Stepwise mutation of a minibinder against an XRCC1-like protein

The target was a DNA repair protein, an XRCC1-like protein from Bilateria.

Target sequence: MKKVTNHNVPFSKVMDKVVFVISGIQNPERRELREKALEMGAKYKADWDDSCTHLICAFVNTPKYLQVIAKKGRIVTKQWINDCHSRKKLLPWRK

Starting binder sequence: MSEEALELIEKLTKEAKKVAKRLLKEYGFDLESDEAQDVKDFVIDLYVMARMGSSKEAIAKLKKRYKKMLEKQNPILVKIVDEAIKILLS

In silico complex, binder last:
């Protein structure tokens, strides 16, 4: 039996536990980011709710930003999405 | 942030969202579209900041931001944000 020291997650499941909202980013970039995350298995929501895990945002200290932090959601930037997509891995969400 | 402040933000967010959705619908926008989400976000942020005593400078900066973002996309979206805030702060 082969011992796996690094589990290879299929690209389509890299973000299977990610439920995300996007704020402050315009199309076409917004659509491109959404498509990359969906390709990795994430689920998109238009509005934040209790199922959401990540807020992809361009602006800090907005009321939405503060609500997400208070609800222990994870704040990420577009660069996190692009890096995960490029490297085909779920990277640490903290900057 | 105190539990009371978070509860107030949530209450104000619901109020702002309700007015923004009503206006978006009246103007014929798809409530699930990206532009509708942007309008809702700006109305929420402006309303909450005004009600919780944010500085005039912070509010003016946000006003410049939403006008810049939305005007090139569709000037009607700027009108919807302005109308929603007028209703909410009347």
């Amino acid at each position: 039996m082969k011992k796996v020291t690094n589990h290879n997650v299929p690209f389509s499941k890299v973000m299977d536990k990610v439920v995300f909202v996007i704020s402050g980013i315009q199309n076409p970039e917004r659509r491109e980011l959404r498509e990359k995350a969906l390709e990795m298995g994430a689920k998109y929501k238009a509005d934040w709710d209790d199922s959401c895990t990540h807020l992809i945002c361009a602006f800090v200290n907005t009321p939405k930003y503060l609500q997400v932090i208070a609800k222990k959601g994870r704040i990420v930037t577009k660069q996190w999405i692009n890096d995960c997509h490029s490297r085909k891995k779920l990277l640490p969400w903290r900057k | 942030m105190s539990e009371e402040a978070l509860e107030l933000i949530e209450k104000l967010t619901k109020e702002a969202k309700k007015v923004a959705k009503r206006l978006l619908k009246e103007y014929g926008f798809d409530l699930e579209s990206d532009e509708a989400q942007d309008v809702k976000d700006f109305v929420i942020d402006l309303y909450v900041m005004a009600r919780m005593g944010s500085s005039k400078e912070a509010i003016a900066k946000l006003k410049k931001r939403y006008k810049k973002m939305l005007e090139k996309q569709n000037p009607i979206l700027v009108k919807i944000v302005d109308e929603a805030i007028k209703i909410l702060l009347s």

All structures were predicted, and every statement about binding was inferred from them rather than measured.

Step 1. The starting binder served as the first reference. Gln37Arg replaced a residue in its second helix that packed against target Ala46 and hydrogen-bonded to that residue's backbone. Predicted affinity was lower. Arg37 kept the packing but not the hydrogen bond, and two other packing contacts disappeared: binder Asp34 with target Arg30, and binder Met69 with target Gly24. The long side chain may have fitted poorly and displaced the binder.

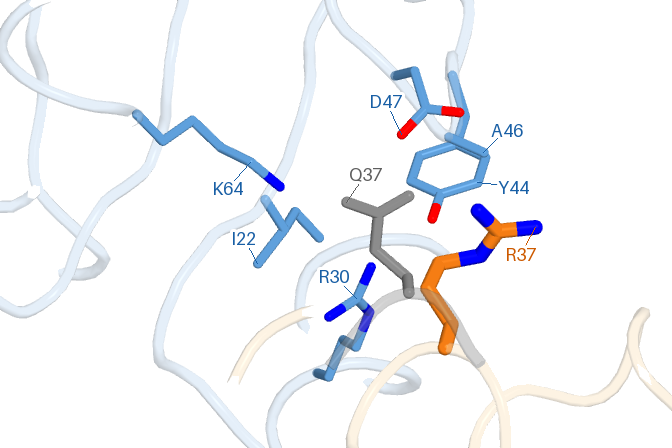
Gln37Arg near target Tyr44, Ala46 and Asp47, with the old side chain in gray, the new one in orange and target residues in blue. Throughout, dashed lines are the polar contacts of just the one model drawn; the text counts only contacts that most of the models share.

Step 2. Gln37Tyr put an aromatic ring in place of the same glutamine, beside target Ala46. The variant was inferior by the score. Tyr37 lay against Ala46 without bonding to its backbone, and binder Met69 again left target Gly24. A second bulky side chain with a similar effect suggested that room here was limited.

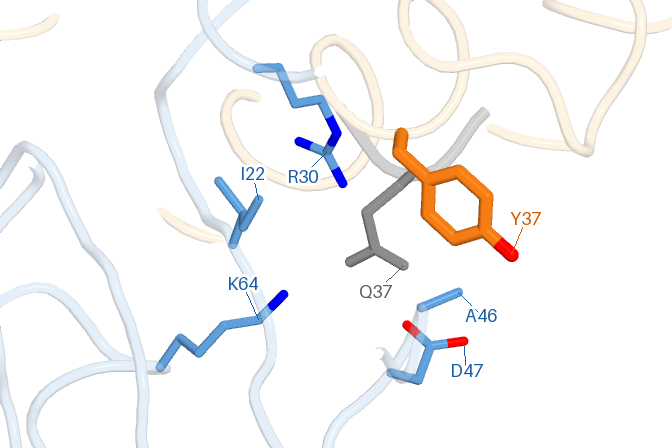
Gln37Tyr near target Ala46 and Asp47.

Step 3. Arg65Ala shortened a residue in the binder's third helix that rested on target Phe59. Predicted affinity was essentially unchanged, and the reference was kept. Ala65 still reached Phe59, so the arginine's charged tip probably contributed little.

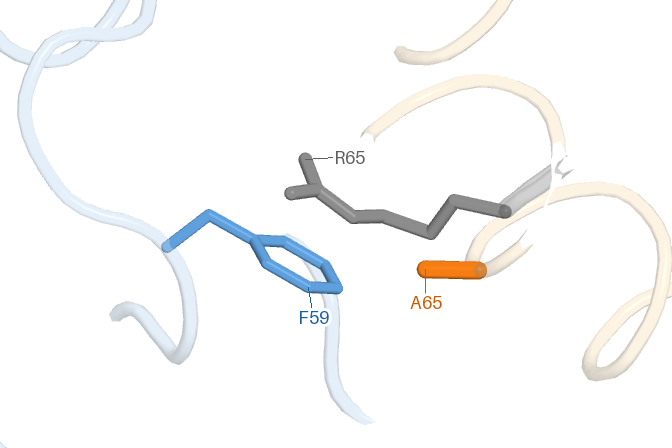
Arg65Ala beside target Phe59.

Step 4. Asp34Val and Met69Ile were introduced together. In the second helix, Asp34 had formed salt bridges with target Arg30 and Arg34, packed against Arg30 and hydrogen-bonded to target Asn27. In the third, Met69 had lain against target Gly24 and Gln26. The pair was computed to be strongly unfavorable, and no reliable binding mode emerged. Valine can neither pair with arginines nor accept a side-chain hydrogen bond, a plausible cause, although the branched isoleucine may also have contributed.

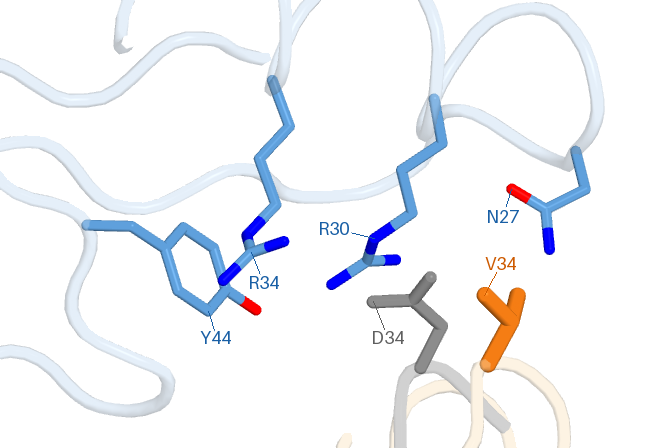
Asp34Val near target Asn27, Arg30 and Arg34.

Step 5. Arg65Met exchanged the arginine on target Phe59 for an uncharged side chain of similar reach. The score was comparable, and the reference stood. Met65 preserved the packing, consistent with Phe59 needing only some nonpolar surface from this position.

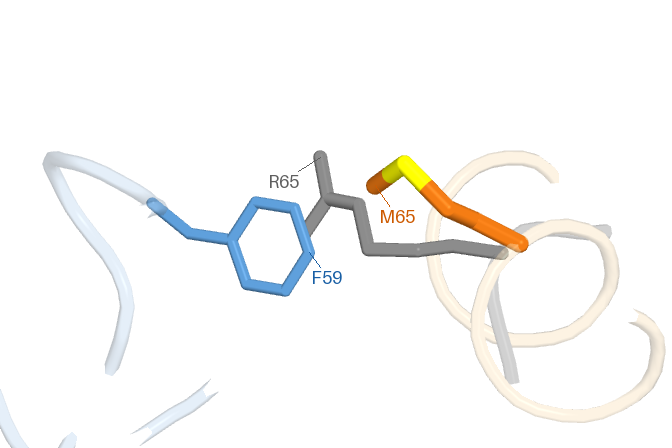
Arg65Met beside target Phe59.

Step 6. Asp34Ser altered only the aspartate that engaged target Asn27, Arg30 and Arg34. The mutation was expected to hurt binding, and the binder could not be placed with confidence. Serine is polar but short and neutral, so it was probably unable to hold the two arginines.

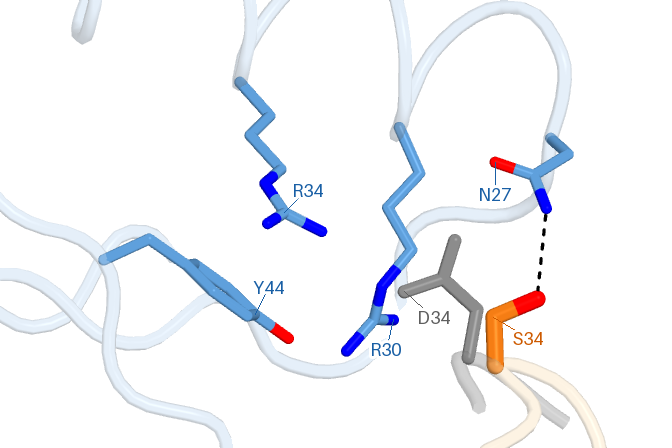
Asp34Ser near target Asn27, Arg30 and Arg34.

Step 7. Leu6Trp and Glu10Gln changed the binder's first helix, where Leu6 packed against target Ala70 and Glu10 formed a salt bridge with target Lys71. Predicted affinity was lower, and the arrangement of the complex became uncertain. Crowding by tryptophan or loss of the glutamate's charge could have been responsible, but the two effects were not separated.

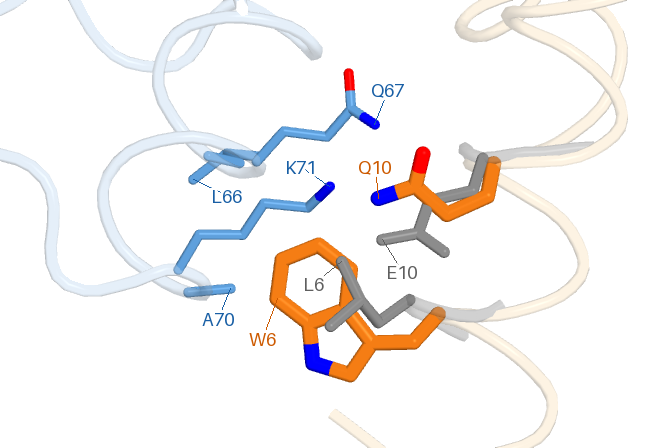
Leu6Trp and Glu10Gln, laid onto the reference pose, near target Leu66, Gln67, Ala70 and Lys71.

Step 8. Leu6Lys was combined with Glu10Gln, at the same contacts with target Ala70 and Lys71. By the score this variant was far inferior, and it had no dependable docked structure. Since steps 7 and 8 shared Gln10, the steeper decline suggested that lysine suited position 6 even less than tryptophan did. It may have brought a positive charge onto a nonpolar contact close to target Lys71.

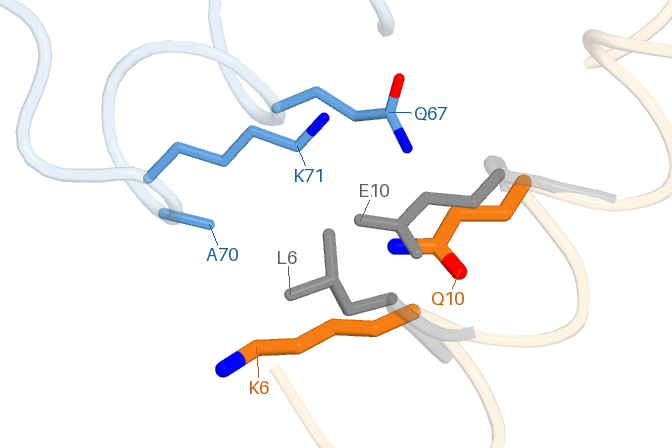
Leu6Lys and Glu10Gln near target Gln67, Ala70 and Lys71.

Step 9. Lys40Ala truncated a second-helix residue that only grazed target Asp47. The change was computed to be unfavorable. Ala40 had no persistent contact with the target, while binder Gln37 gained a hydrogen bond to target Tyr44. The lysine may have attracted Asp47 more than their marginal contact implied.

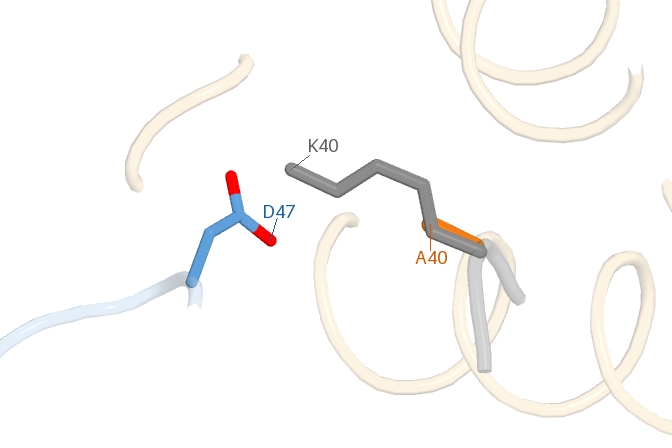
Lys40Ala near target Asp47.

Step 10. Glu10Ser removed the first-helix glutamate that paired with target Lys71. This was expected to hurt binding. Ser10 made only a glancing contact with target Gln67, and probably lacked the reach or charge to engage this target helix well.

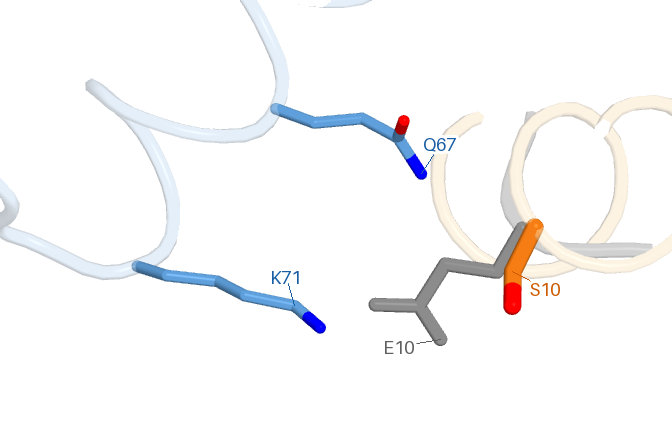
Glu10Ser near target Gln67 and Lys71.

Step 11. Met69Tyr replaced the methionine lying against target Gly24 and Gln26. Predicted affinity stayed about level, and the mutation was not retained. Tyr69 packed against Gln26 and hydrogen-bonded to the backbone of target Asn27, but did not contact Gly24. Binder Asp34 also lost its packing and salt bridge with target Arg30, so gains and losses may have canceled.

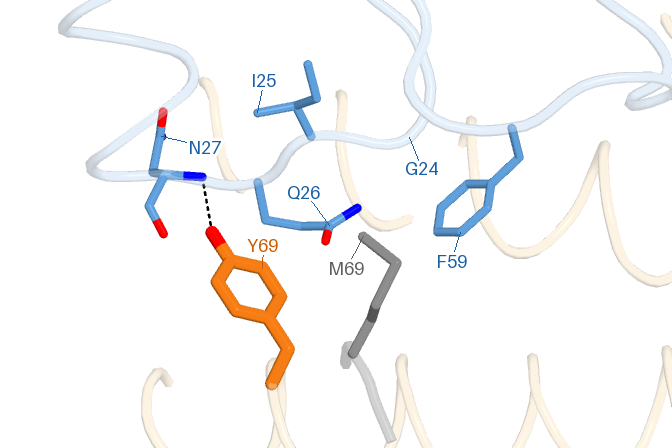
Met69Tyr near target Gly24, Gln26, Asn27 and Phe59.

Step 12. Asp45Asn and Met69Glu were applied together. Asp45, in the second helix, had packed against target Pro63, and Met69 against target Gly24 and Gln26. Predicted affinity was much lower, and no trustworthy complex was obtained. A carboxylate may have been costly to bury against the uncharged target loop, or the charge of Asp45 may have mattered. Neither mutation was tested alone.

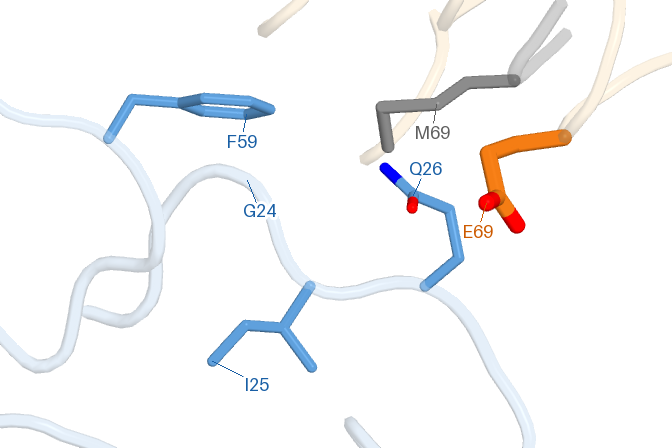
Met69Glu near target Gly24, Ile25, Gln26 and Phe59.

Step 13. Asp34Gln put a longer, neutral amide at the site facing target Asn27, Arg30 and Arg34. The variant was inferior by the score, and its position on the target was uncertain. Glutamine can hydrogen-bond but cannot form salt bridges. Together with the serine and valine variants, it pointed to a need for negative charge here.

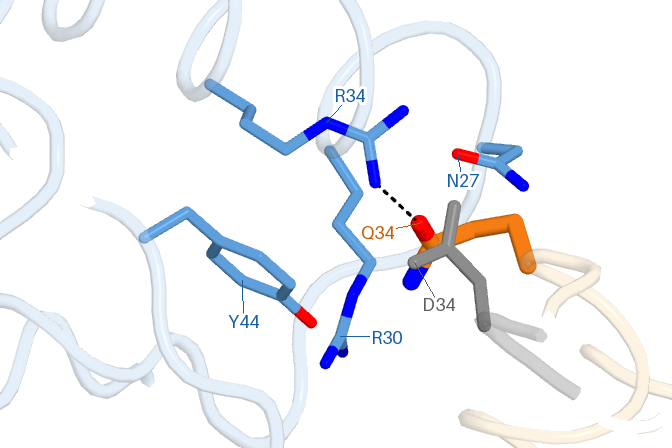
Asp34Gln near target Asn27, Arg30 and Arg34.

Step 14. Gln37Val replaced the glutamine that packed against target Ala46 and bonded to its backbone. The mutation was computed to be favorable, and the variant became the reference. Val37 retained the packing without the hydrogen bond. Arginine and tyrosine had lost that bond too, so the difference probably lay in fit: compact, nonpolar valine could cover the alanine without disturbing other contacts.

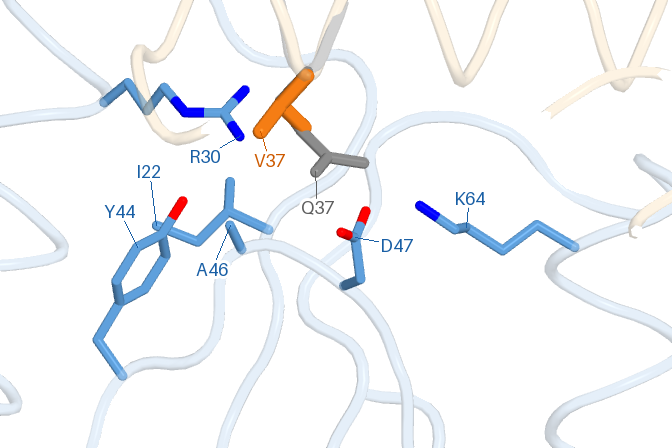
Gln37Val near target Tyr44, Ala46 and Asp47.

Step 15. Leu31Asp, made on the Val37 reference, changed a residue in the loop before the second helix that had no lasting target contact. Predicted affinity was higher, and the mutation was carried forward. Asp31 sat near the like-charged target Asp47, which would not itself explain a gain. Elsewhere, binder Glu32 now packed against target Ala46, and binder Ile9 and Ile44 against target Pro63, while binder Glu10 lost its salt bridge with target Lys71. The benefit was probably indirect, through a reshaped loop or a shift in the binder's seating.

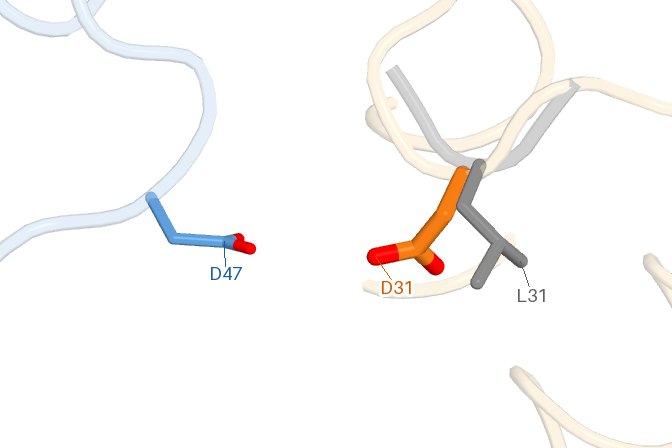
Leu31Asp near target Asp47.

Step 16. Lys40Arg replaced a lysine that, in the updated reference, formed a salt bridge with target Asp47. The result was inferior by the score. Arg40 kept the bridge, but binder Glu32 came away from target Ala46 and binder Ile44 from target Pro63. The larger charged group may have disturbed the seating gained in step 15. With the alanine result, this suggested that both charge and shape mattered.

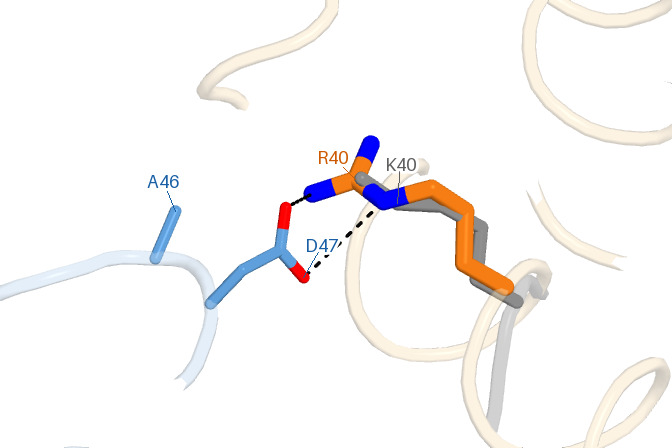
Lys40Arg near target Ala46 and Asp47.

Step 17. Ile44Val and Met49Ala trimmed two second-helix residues. Ile44 packed against target Pro63, whereas Met49, which had touched that proline at the start, no longer did so consistently. The pair was expected to help binding and was adopted into the reference. Val44 remained on Pro63, Ala49 made no stable target contact, and binder Met69 gained packing against target Gly24 and Phe59. Reduced bulk may have let the binder settle closer, although neither mutation could be credited individually.

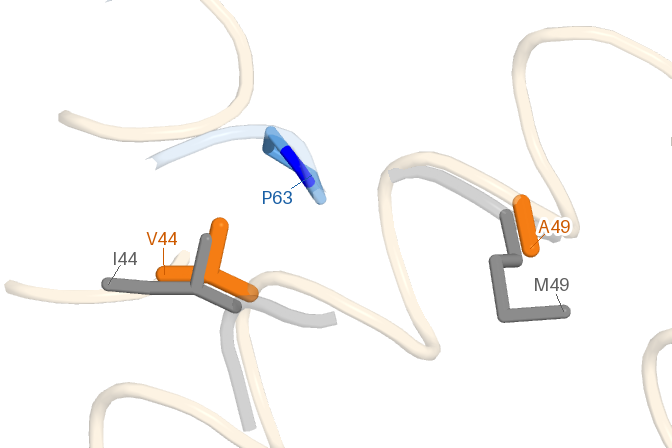
Ile44Val and Met49Ala near target Pro63.

Step 18. Met69Gln altered a residue that now packed against target Gly24, Gln26 and Phe59, with a backbone hydrogen bond to Gln26. The change was computed to be about neutral and was not kept. Gln69 packed against and hydrogen-bonded to Gln26 but lost the other two partners. Its polar interaction may have offset the reduced nonpolar coverage.

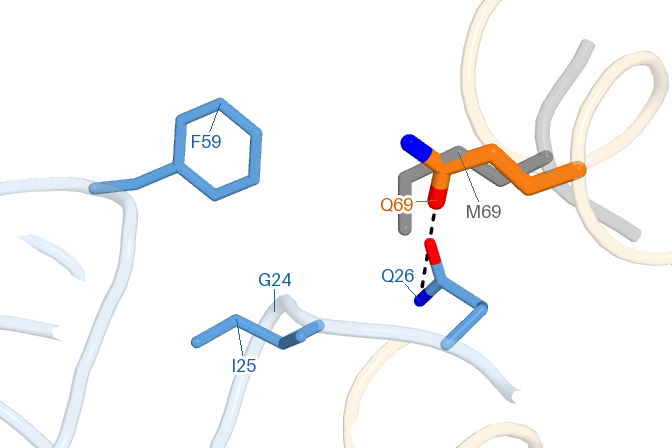
Met69Gln near target Gly24, Gln26 and Phe59.

The best design overall was the reference from step 17, carrying Leu31Asp, Gln37Val, Ile44Val and Met49Ala. Its predicted affinity was much higher than that of the starting binder, and its interface was modelled with confidence.

Final binder sequence: MSEEALELIEKLTKEAKKVAKRLLKEYGFDDESDEAVDVKDFVVDLYVAARMGSSKEAIAKLKKRYKKMLEKQNPILVKIVDEAIKILLS

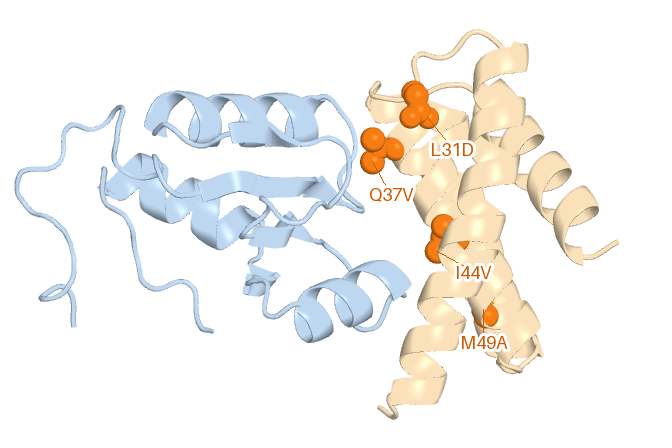
The final complex, with the target in pale blue, the binder in pale orange and the side chains that differ from the start as orange spheres.

The predictions favored an acidic second helix facing the target's basic residues. Binder Asp34 engaged target Asn27, Arg30 and Arg34, and every variant lacking it scored lower. Binder Asp38 and Asp41, which were not varied, paired with target Arg30 and Lys64. Opposite target Asp47, lysine at binder position 40 was preferred to alanine or arginine.

Compact nonpolar side chains were favored for packing: binder Val37 on target Ala46, and binder Ile9, Val44 and Val48 around target Pro63, with Val44 introduced alongside Ala49. Aspartate was preferred to leucine at binder loop position 31, probably for indirect reasons. The first helix covered target Leu66, Gln67 and Ala70 and did best with Leu6 and Glu10 intact, although the final Glu10 packed against Gln67 instead of pairing with Lys71. Binder position 65 accepted arginine, alanine or methionine against target Phe59, and position 69 accepted methionine, tyrosine or glutamine against target Gln26.

The predictions argued against neutralizing binder Asp34, placing bulky side chains at position 37, or shortening Glu10 or Lys40. Tryptophan or lysine at position 6, isoleucine or glutamate at 69 and asparagine at 45 also warranted caution, though each was seen only in an unfavorable double mutant.